Nanobody substitutions against a four helix bundle protein

The target is a four helix bundle protein from a Chloroflexota bacterium: MAEKRMVPGKKDVPYDLRERTFLYSVWAIKWVRTLPRDLATQIAARQFLESATSVGSNVEEADGADTQKDRVYKWTLSRKEAREARYWTRVICASGSDSTEGRALEQESTELVNILSALIRKGRSSLNAV

The starting nanobody, numbered sequentially along its chain, is: QVQLQESGGGLVQAGGSLRLSCAKSGRTPGPYAVGWFRQAPGKEREFVAAIIWISGITNYADSVKGRFTILRDKGMNTAYLQMNSLEPEDTAVYYCAARIFDDDTAKYKYFWGQGTQVTVSS

Predicted structure:
């Protein structure tokens, strides 16, 4: 009841993976805009951004899946993209653009991998039960 | 298991300031959102403030706007409530709550701390 007030300016919307990955995509875009404009950094940033935003788009496709099998598959694609985004975050930070913000994005991508792993594990168990 | 622990409560004179802390322990993932609630004797628990962990977007109850500030330290897994210009009406047990993904059920849940007493004397 009282917990419903935790979302600023919104009515009762449960916090879930769709919202978290949406916020991660927005964060990824904002972070890329702060990076140096040299060619090497921009190429790595493009790779990061493509992967980071695909995490959320695959979660959205999973939400719309017609079968549990398709849902689990879309979650595996999302997790693959989260792992790749994590890798590119590390490359950017290690190659001259180390920042508290980049380290926080790396941590968030790690947490998304863990959430998606739990969902995939639970979803596979559900498919095997019958 | 995820646990939330509040600290920083105590007795303070009206007009004074106090800073509450809410530390999260346990396994990842980190919270989606963290909030503060309070309950005065004989009243229902009420919302005070919340912050969306990733974005930093905040929300406050009207009764505390301009006096209270919610903050988070992403590296320390800790949220804070800075309370300024305290009034006797702010006297309550203050609770930390967080919206966290629970691995065991594969669902988001609310977790609550045990509470910390804040007493504002006139």
């Amino acid at each position: 009841m009282a917990e419903k007030r935790m979302v600023p300016g919104k009515k009762d919307v449960p916090y879930d993976l769709r919202e978290r990955t949406f916020l991660y995509s927005v964060w990824a875009i904002k972070w890329v805009r702060t990076l140096p404009r040299d060619l090497a950094t921009q190429i790595a940033a493009r790779q990061f951004l493509e992967s980071a935003t695909s995490v959320g788009s695959n979660v959205e496709e999973a939400d719309g899946a017609d079968t549990q099998k398709d849902r689990v598959y879309k979650w595996t694609l999302s997790r693959k993209e989260a792992r790749e985004a994590r890798y590119w975050t590390r490359v950017i930070c290690a190659s001259g653009s180390d920042s508290t913000e980049g380290r926080a994005l790396e941590q968030e991508s790690t947490e998304l991998v863990n959430i998606l792993s739990a969902l995939i594990r639970k979803g596979r168990s559900s498919l095997n039960a019958v | 298991q995820v646990q939330l622990q509040e600290s920083g409560g105590g007795l303070v004179q009206a007009g004074g300031s106090l800073r509450l802390s809410c530390a999260k322990s346990g396994r990842t993932p980190g919270p989606y959102a963290v909030g503060w609630f309070r309950q005065a004797p004989g009243k229902e628990r009420e919302f005070v403030a919340a912050i969306i962990w990733i974005s930093g977007i905040t929300n406050y109850a009207d009764s505390v706007k301009g006096r209270f500030t919610i903050l988070r330290d992403k590296g320390m897994n800790t949220a804070y409530l800075q309370m300024n210009s305290l009034e006797p009406e702010d006297t309550a047990v203050y609770y930390c709550a967080a919206r966290i993904f629970d691995d065991d059920t594969a669902k988001y849940k609310y977790f609550w701390g045990q509470g910390t007493q804040v007493t504002v004397s006139s």

All structures and outcomes here are computed predictions, and none has been tested by experiment.

The first mutant makes two CDR3 substitutions in the starting nanobody, A97R and D104S. A97 only grazes target M6, and D104 is just within reach of target K122. The mutant ranks lower, so the starting design remains the baseline. It has no reliable docking position from which to read new contacts. A long, charged arginine may fit poorly where an alanine sits beside a methionine, but the loss of the aspartate could also matter.

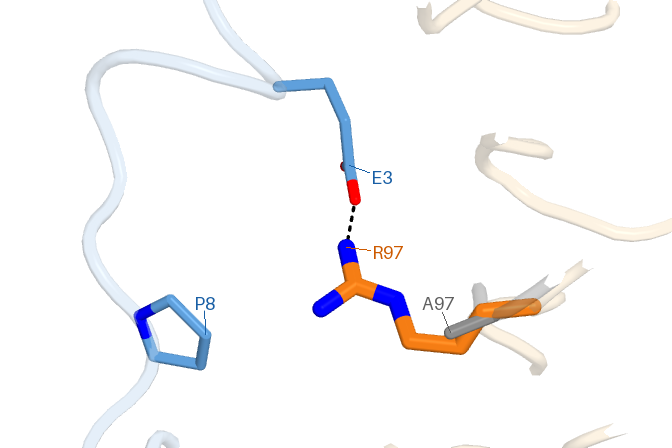
A97R beside target E3 and P8, with the old side chain in gray, the new one in orange and target residues in blue. Dashes in these pictures mark polar contacts in a single prediction; a bond that most other predictions lack is treated as absent in the text.

Next, I52L in CDR2 is paired with A106D in CDR3. I52 lightly brushes target M6, Y15 and L23, while A106 rests against target K122. The predicted loss is large, and both substitutions are dropped. The complex cannot be modelled with confidence. An aspartate near a lysine might suggest a salt bridge, but it could equally spoil a close nonpolar fit, and leucine branches differently from isoleucine. Either could be responsible.

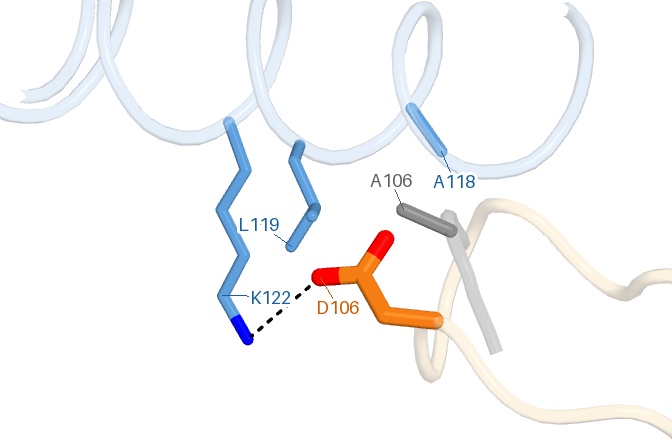
A106D with target A118, L119 and K122.

A33L in CDR1 and N59L in CDR2 put leucines where the binder lies against target Y15 and P8, respectively. This mutant is expected to be a much weaker binder, and the baseline stands. No dependable arrangement of the two chains emerges. Leucine may be too large for position 33, and it removes the hydrogen-bonding amide at 59, but these effects cannot be separated.

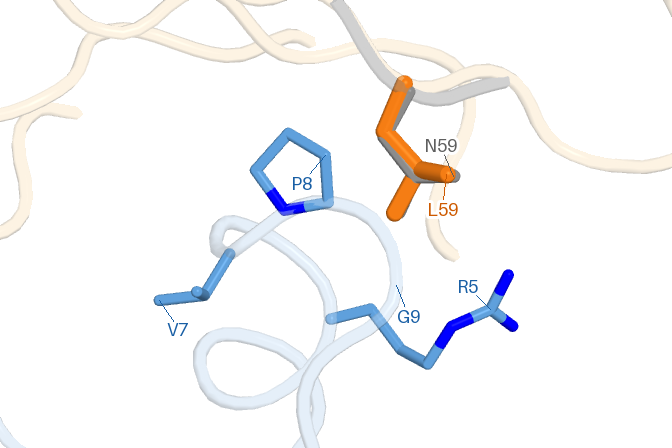
N59L, laid onto the baseline's pose, with target R5, V7, P8 and G9.

G30S in CDR1 comes with K107G in CDR3. The backbone of G30 hydrogen bonds to target R20 and E111, whereas K107 makes no lasting contact. The modelled interaction gets stronger, and this mutant becomes the baseline. S30 keeps the backbone bond to R20, lies against E111 and adds a hydrogen bond to target E108, while G107 skims target V13. Binder Y108 gains a hydrogen bond to R20, though binder P29 loses touch with target E111 and I115. A small hydroxyl plausibly suits this charged patch, but K107G may share the credit.

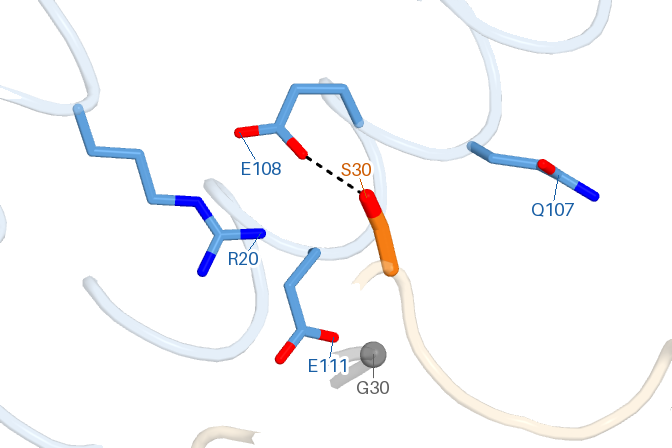
G30S among target R20, Q107, E108 and E111.

The following mutant changes CDR3 with D103L and T105A. D103 makes only glancing contact with target N114, A118 and R121, as T105 does with target K122. The predicted effect is positive, and both substitutions join the baseline. L103 settles against N114, and the backbones of L103 and A105 hydrogen bond to R121 and K122, respectively. In CDR1, P29 regains target E111 and I115, and S30 trades its bond to target E108 for bonding to E111. Since the new CDR3 bonds use the backbone, the pair probably helps by letting the loop sit closer to the helix.

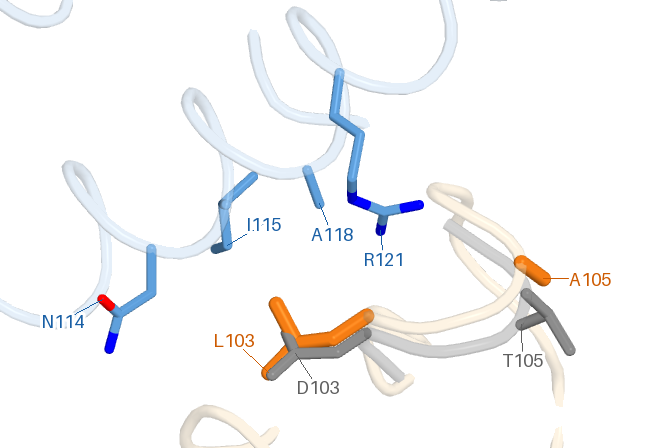
D103L and T105A with target N114, I115, A118 and R121.

I52D and I54R introduce charges into CDR2. I52 sits at the fringe of target M6 and L23, and I54 lies against target L23, W27 and E108. The modelled interaction gets much weaker, so both isoleucines stay. The mutant cannot be placed on the target with any certainty. Although an arginine could in principle pair with E108, the leucine and tryptophan offer a greasy surface that probably prefers nonpolar partners. Neither substitution is tested alone.

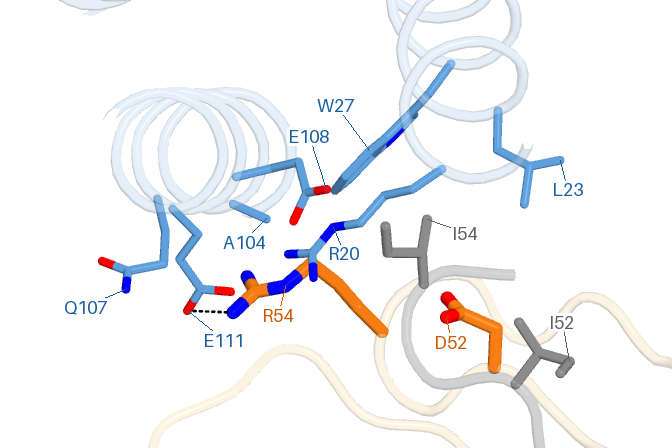
I54R and I52D with target R20, L23, W27, A104, Q107, E108 and E111.

A33V is a single CDR1 substitution, at an alanine that by this stage only grazes target M6. The result is a predicted loss, and alanine is retained. V33 does make fuller contact with M6, and binder R99 and Y110 pick up target D16 and P8. However, binder Y32 loses target V7, and framework F37 loses target A2 and E3. The extra bulk seems to nudge the target's N-terminal segment out of place, which would also fit the earlier result for the mutant containing A33L.

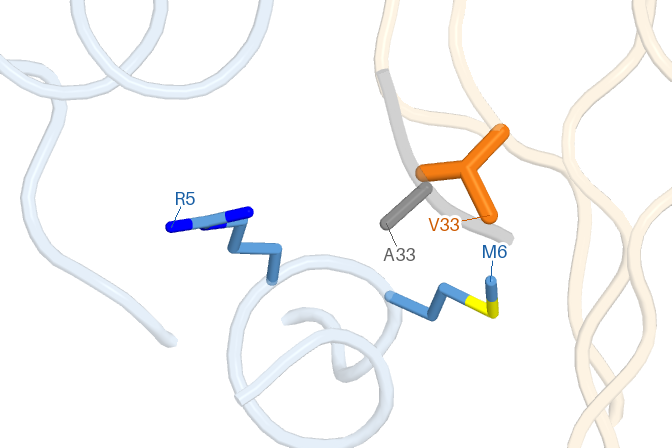
A33V beside target R5 and M6.

S30Y and L103F place aromatic rings in CDR1 and CDR3. S30 hydrogen bonds to target R20 and E111, and L103 leans on target N114 while its backbone bonds to target R121. This mutant ranks far lower and is set aside. Y30 lies against target Q107 and E111, and F103 against target N114 and I115, but the hydrogen bonds at both positions are gone. Binder Y32 gains a bond to target E19 while losing V7, and binder F37 loses target A2 and E3. One or both rings may hold the loops too far out for their backbones to bond.

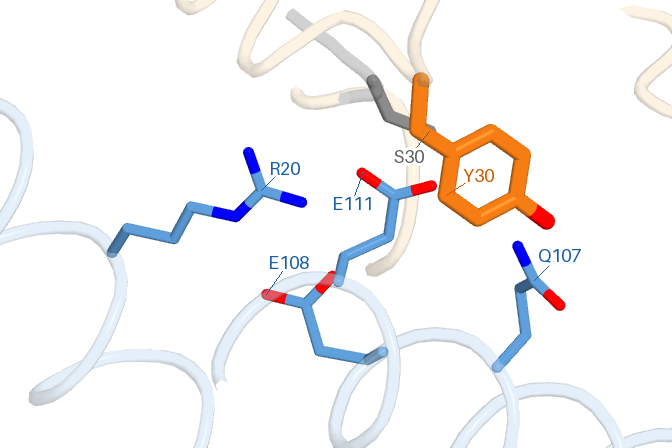
S30Y with target R20, Q107, E108 and E111.

Y32F removes the hydroxyl from a CDR1 ring that lies against target V7, E19 and R20. It gives a predicted gain and is carried into the baseline. F32 touches the same residues, while binder Y108 gains contact with target L17 and recovers a hydrogen bond to R20 that had lapsed. The ring appears to be what this site needs, and the hydroxyl may have cost more to bury than it returned. Because the substitution is made alone, the gain can be assigned to it.

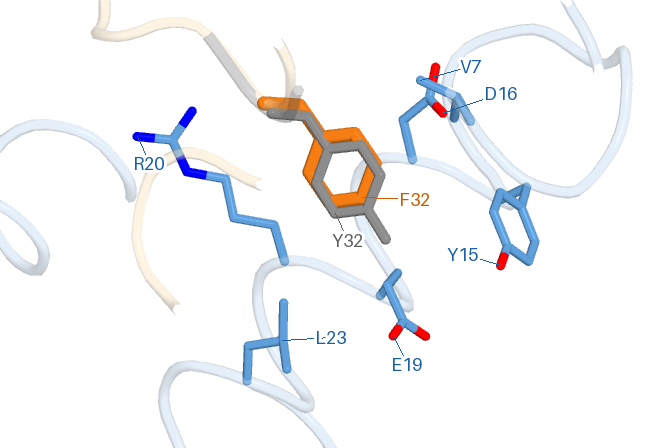
Y32F among target V7, Y15, D16, E19, R20 and L23.

P29L replaces the CDR1 proline that rests on target I115. The predicted interaction is about as strong as before, and the baseline keeps its proline. L29 reaches target E111 as well as I115, and the binder shifts on the target. Either nonpolar side chain seems able to cover the isoleucine, and the added contact brings no evident benefit.

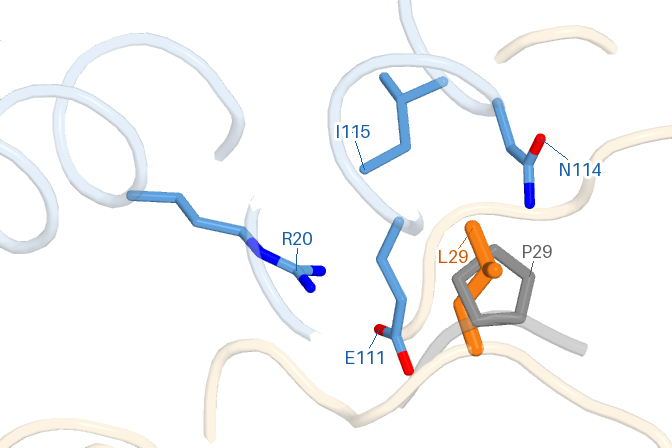
P29L with target R20, E111, N114 and I115.

R99W and F101L alter CDR3. R99 forms a salt bridge with target D16, hydrogen bonds to the backbone of target K11 and touches target V7. F101 covers target I115, A118 and L119. The predicted effect is strongly negative, and neither substitution is kept. No trustworthy complex is obtained. Tryptophan cannot reproduce the salt bridge, and leucine offers less surface to the hydrophobic patch, so both are plausible causes, in unknown proportion.

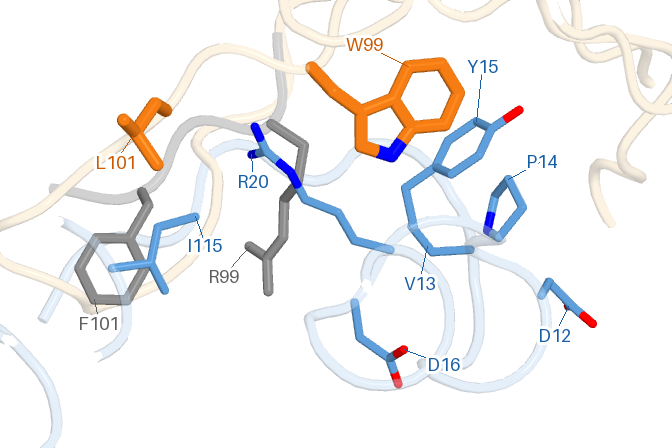
R99W and F101L with target D12, V13, P14, Y15, D16, R20 and I115.

D104E lengthens a CDR3 acid that has no persistent contact with the target in the current baseline. The ranking hardly moves, so D104 stays. The glutamate finds no steady partner either, which suggests that this side chain mostly faces solvent.

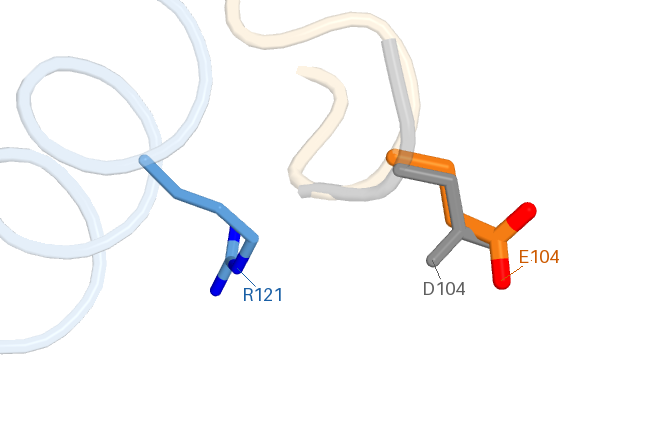
D104E near target R121.

P29L is then combined with I57S in CDR2. P29 contacts target I115, while I57 does not engage the target. There is no clear predicted gain or loss, and the baseline is unchanged. L29 again spans target E111 and I115, and S57 stays clear of the interface. Binder F32 and A33 pick up target D16 and M6, to no apparent advantage. Position 57 seems to tolerate a small polar residue because little depends on it.

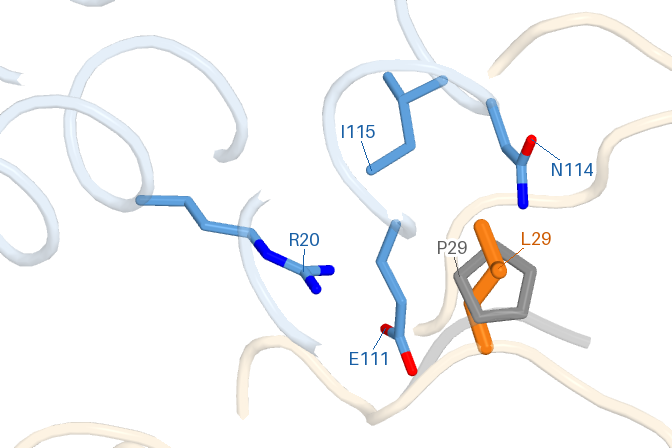
P29L, from the mutant with I57S, beside target R20, E111, N114 and I115.

Another mutant pairs P29L with K109R in CDR3. The proline sits on target I115, and the lysine has no regular partner on the target. It ranks level with the baseline and is not adopted. L29 adds target E111 as before, and R109 remains unengaged. Exchanging one positive side chain for another outside the interface probably changes little.

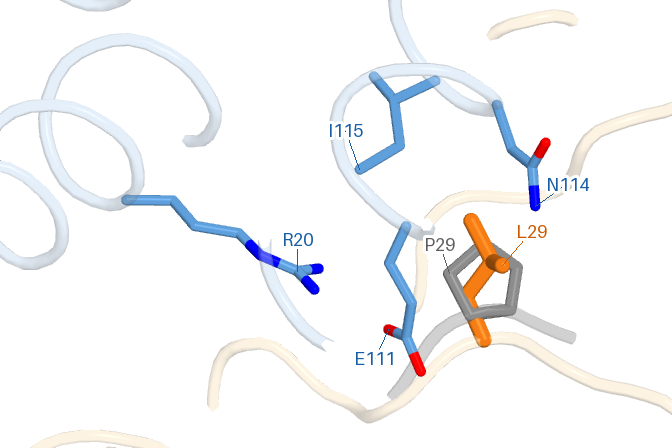
P29L, from the mutant with K109R, beside target R20, E111, N114 and I115.

A105D puts an acid at the CDR3 position whose backbone hydrogen bonds to target K122. The predicted effect is neutral, and A105 remains. D105 keeps the backbone bond but forms no salt bridge with the lysine. The position appears to contribute through its main chain, with either alanine or aspartate serving equally well.

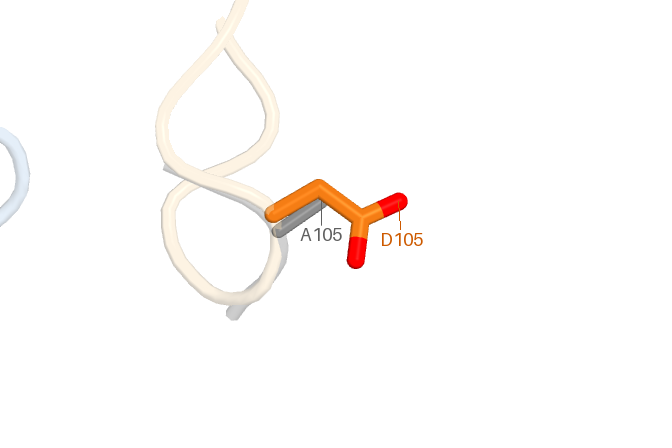
A105D, with no target residue close enough to be drawn.

P29L and D104E are next made together, replacing the proline on target I115 and the unpartnered CDR3 aspartate. The modelled interaction is essentially unchanged, and so is the baseline. L29 touches target E111 and I115, while E104 still holds nothing. Each substitution is neutral alone, and they show no sign of cooperating.

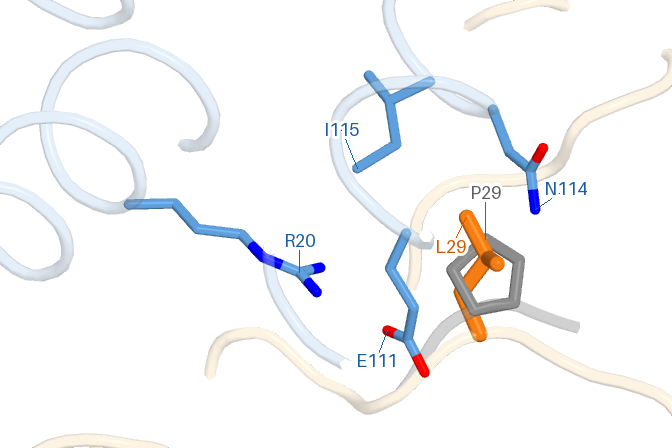
P29L, from the mutant with D104E, beside target R20, E111, N114 and I115.

D104E with K109R changes two charged CDR3 residues, neither in steady contact with the target. This mutant is expected to bind about as well as the baseline, which is retained. Neither new side chain reaches a partner. Binder Y108 loses its hydrogen bond to target R20 without a visible penalty, so that bond alone is unlikely to explain the earlier gain from Y32F.

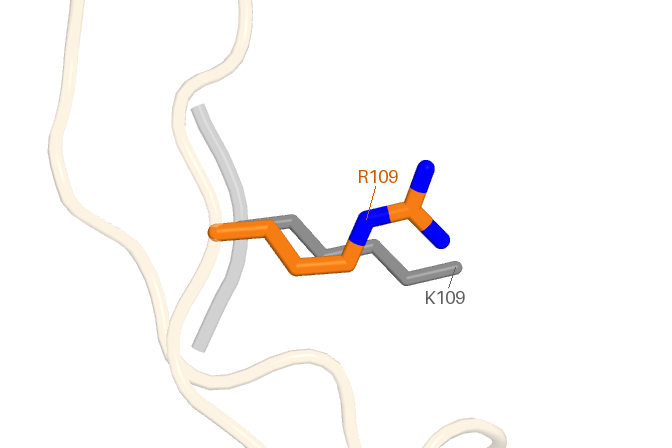
K109R, with no target residue close enough to be drawn.

P29S and F32Y each add a hydroxyl to CDR1. P29 lies on target I115, and F32 against target V7, E19 and R20. The mutant ranks far lower, and both substitutions are discarded. S29 leaves I115 and only skims R20 and E111, while Y32 keeps just E19. Binder L103 picks up I115, and binder Y108 loses its bond to R20. Restoring tyrosine undoes an earlier predicted gain, and the size of the loss suggests that serine adds to it, perhaps by lacking the nonpolar surface that proline and leucine share.

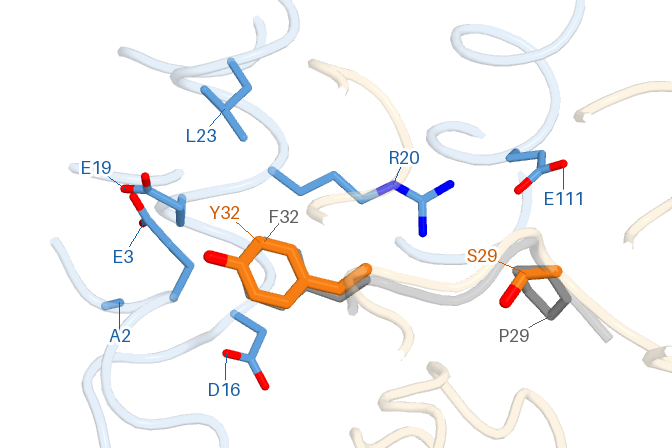
F32Y and P29S with target A2, E3, D16, E19, R20, L23 and E111.

The best design overall carries G30S, Y32F, D103L, T105A and K107G. It ranks far above the starting nanobody, and its interface is predicted with confidence.

Its sequence is: QVQLQESGGGLVQAGGSLRLSCAKSGRTPSPFAVGWFRQAPGKEREFVAAIIWISGITNYADSVKGRFTILRDKGMNTAYLQMNSLEPEDTAVYYCAARIFDLDAAGYKYFWGQGTQVTVSS

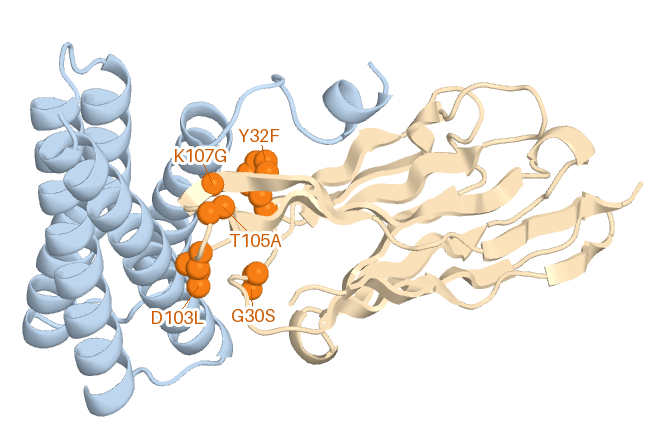
The whole final complex, with the target in pale blue, the binder in pale orange and the side chains that differ from the start as orange spheres.

Against this target, the predictions favor nonpolar cover for the helix bearing N114, I115, A118 and L119, supplied by binder P29, F101, L103 and A106. Leucine serves as well as proline at 29. They favor a small hydrogen-bonding residue at binder position 30, facing target R20 and E111, and phenylalanine over tyrosine at 32. Binder R99 provides the salt bridge to target D16, with Y108 alongside, while I54 covers target L23 and the backbone at 105 bonds to target K122. The target's N-terminal stretch from A2 to M6 is held by binder F37, F47, A50, N59, Y110 and W112, so the framework is part of the modelled interface too.

The predictions argue against enlarging binder A33 or restoring the hydroxyl at 32. With less certainty, because the substitutions came in pairs, they disfavor charges at 52, 54, 97 and 106, aromatic rings at 30 and 103, serine at 29, leucine at 52 or 59, and replacing R99 or F101. I57S, D104E, A105D and K109R appear tolerated but bring no predicted gain. Overall, the predictions favor side chains that fit closely and leave the loop backbones within hydrogen-bonding reach of the target.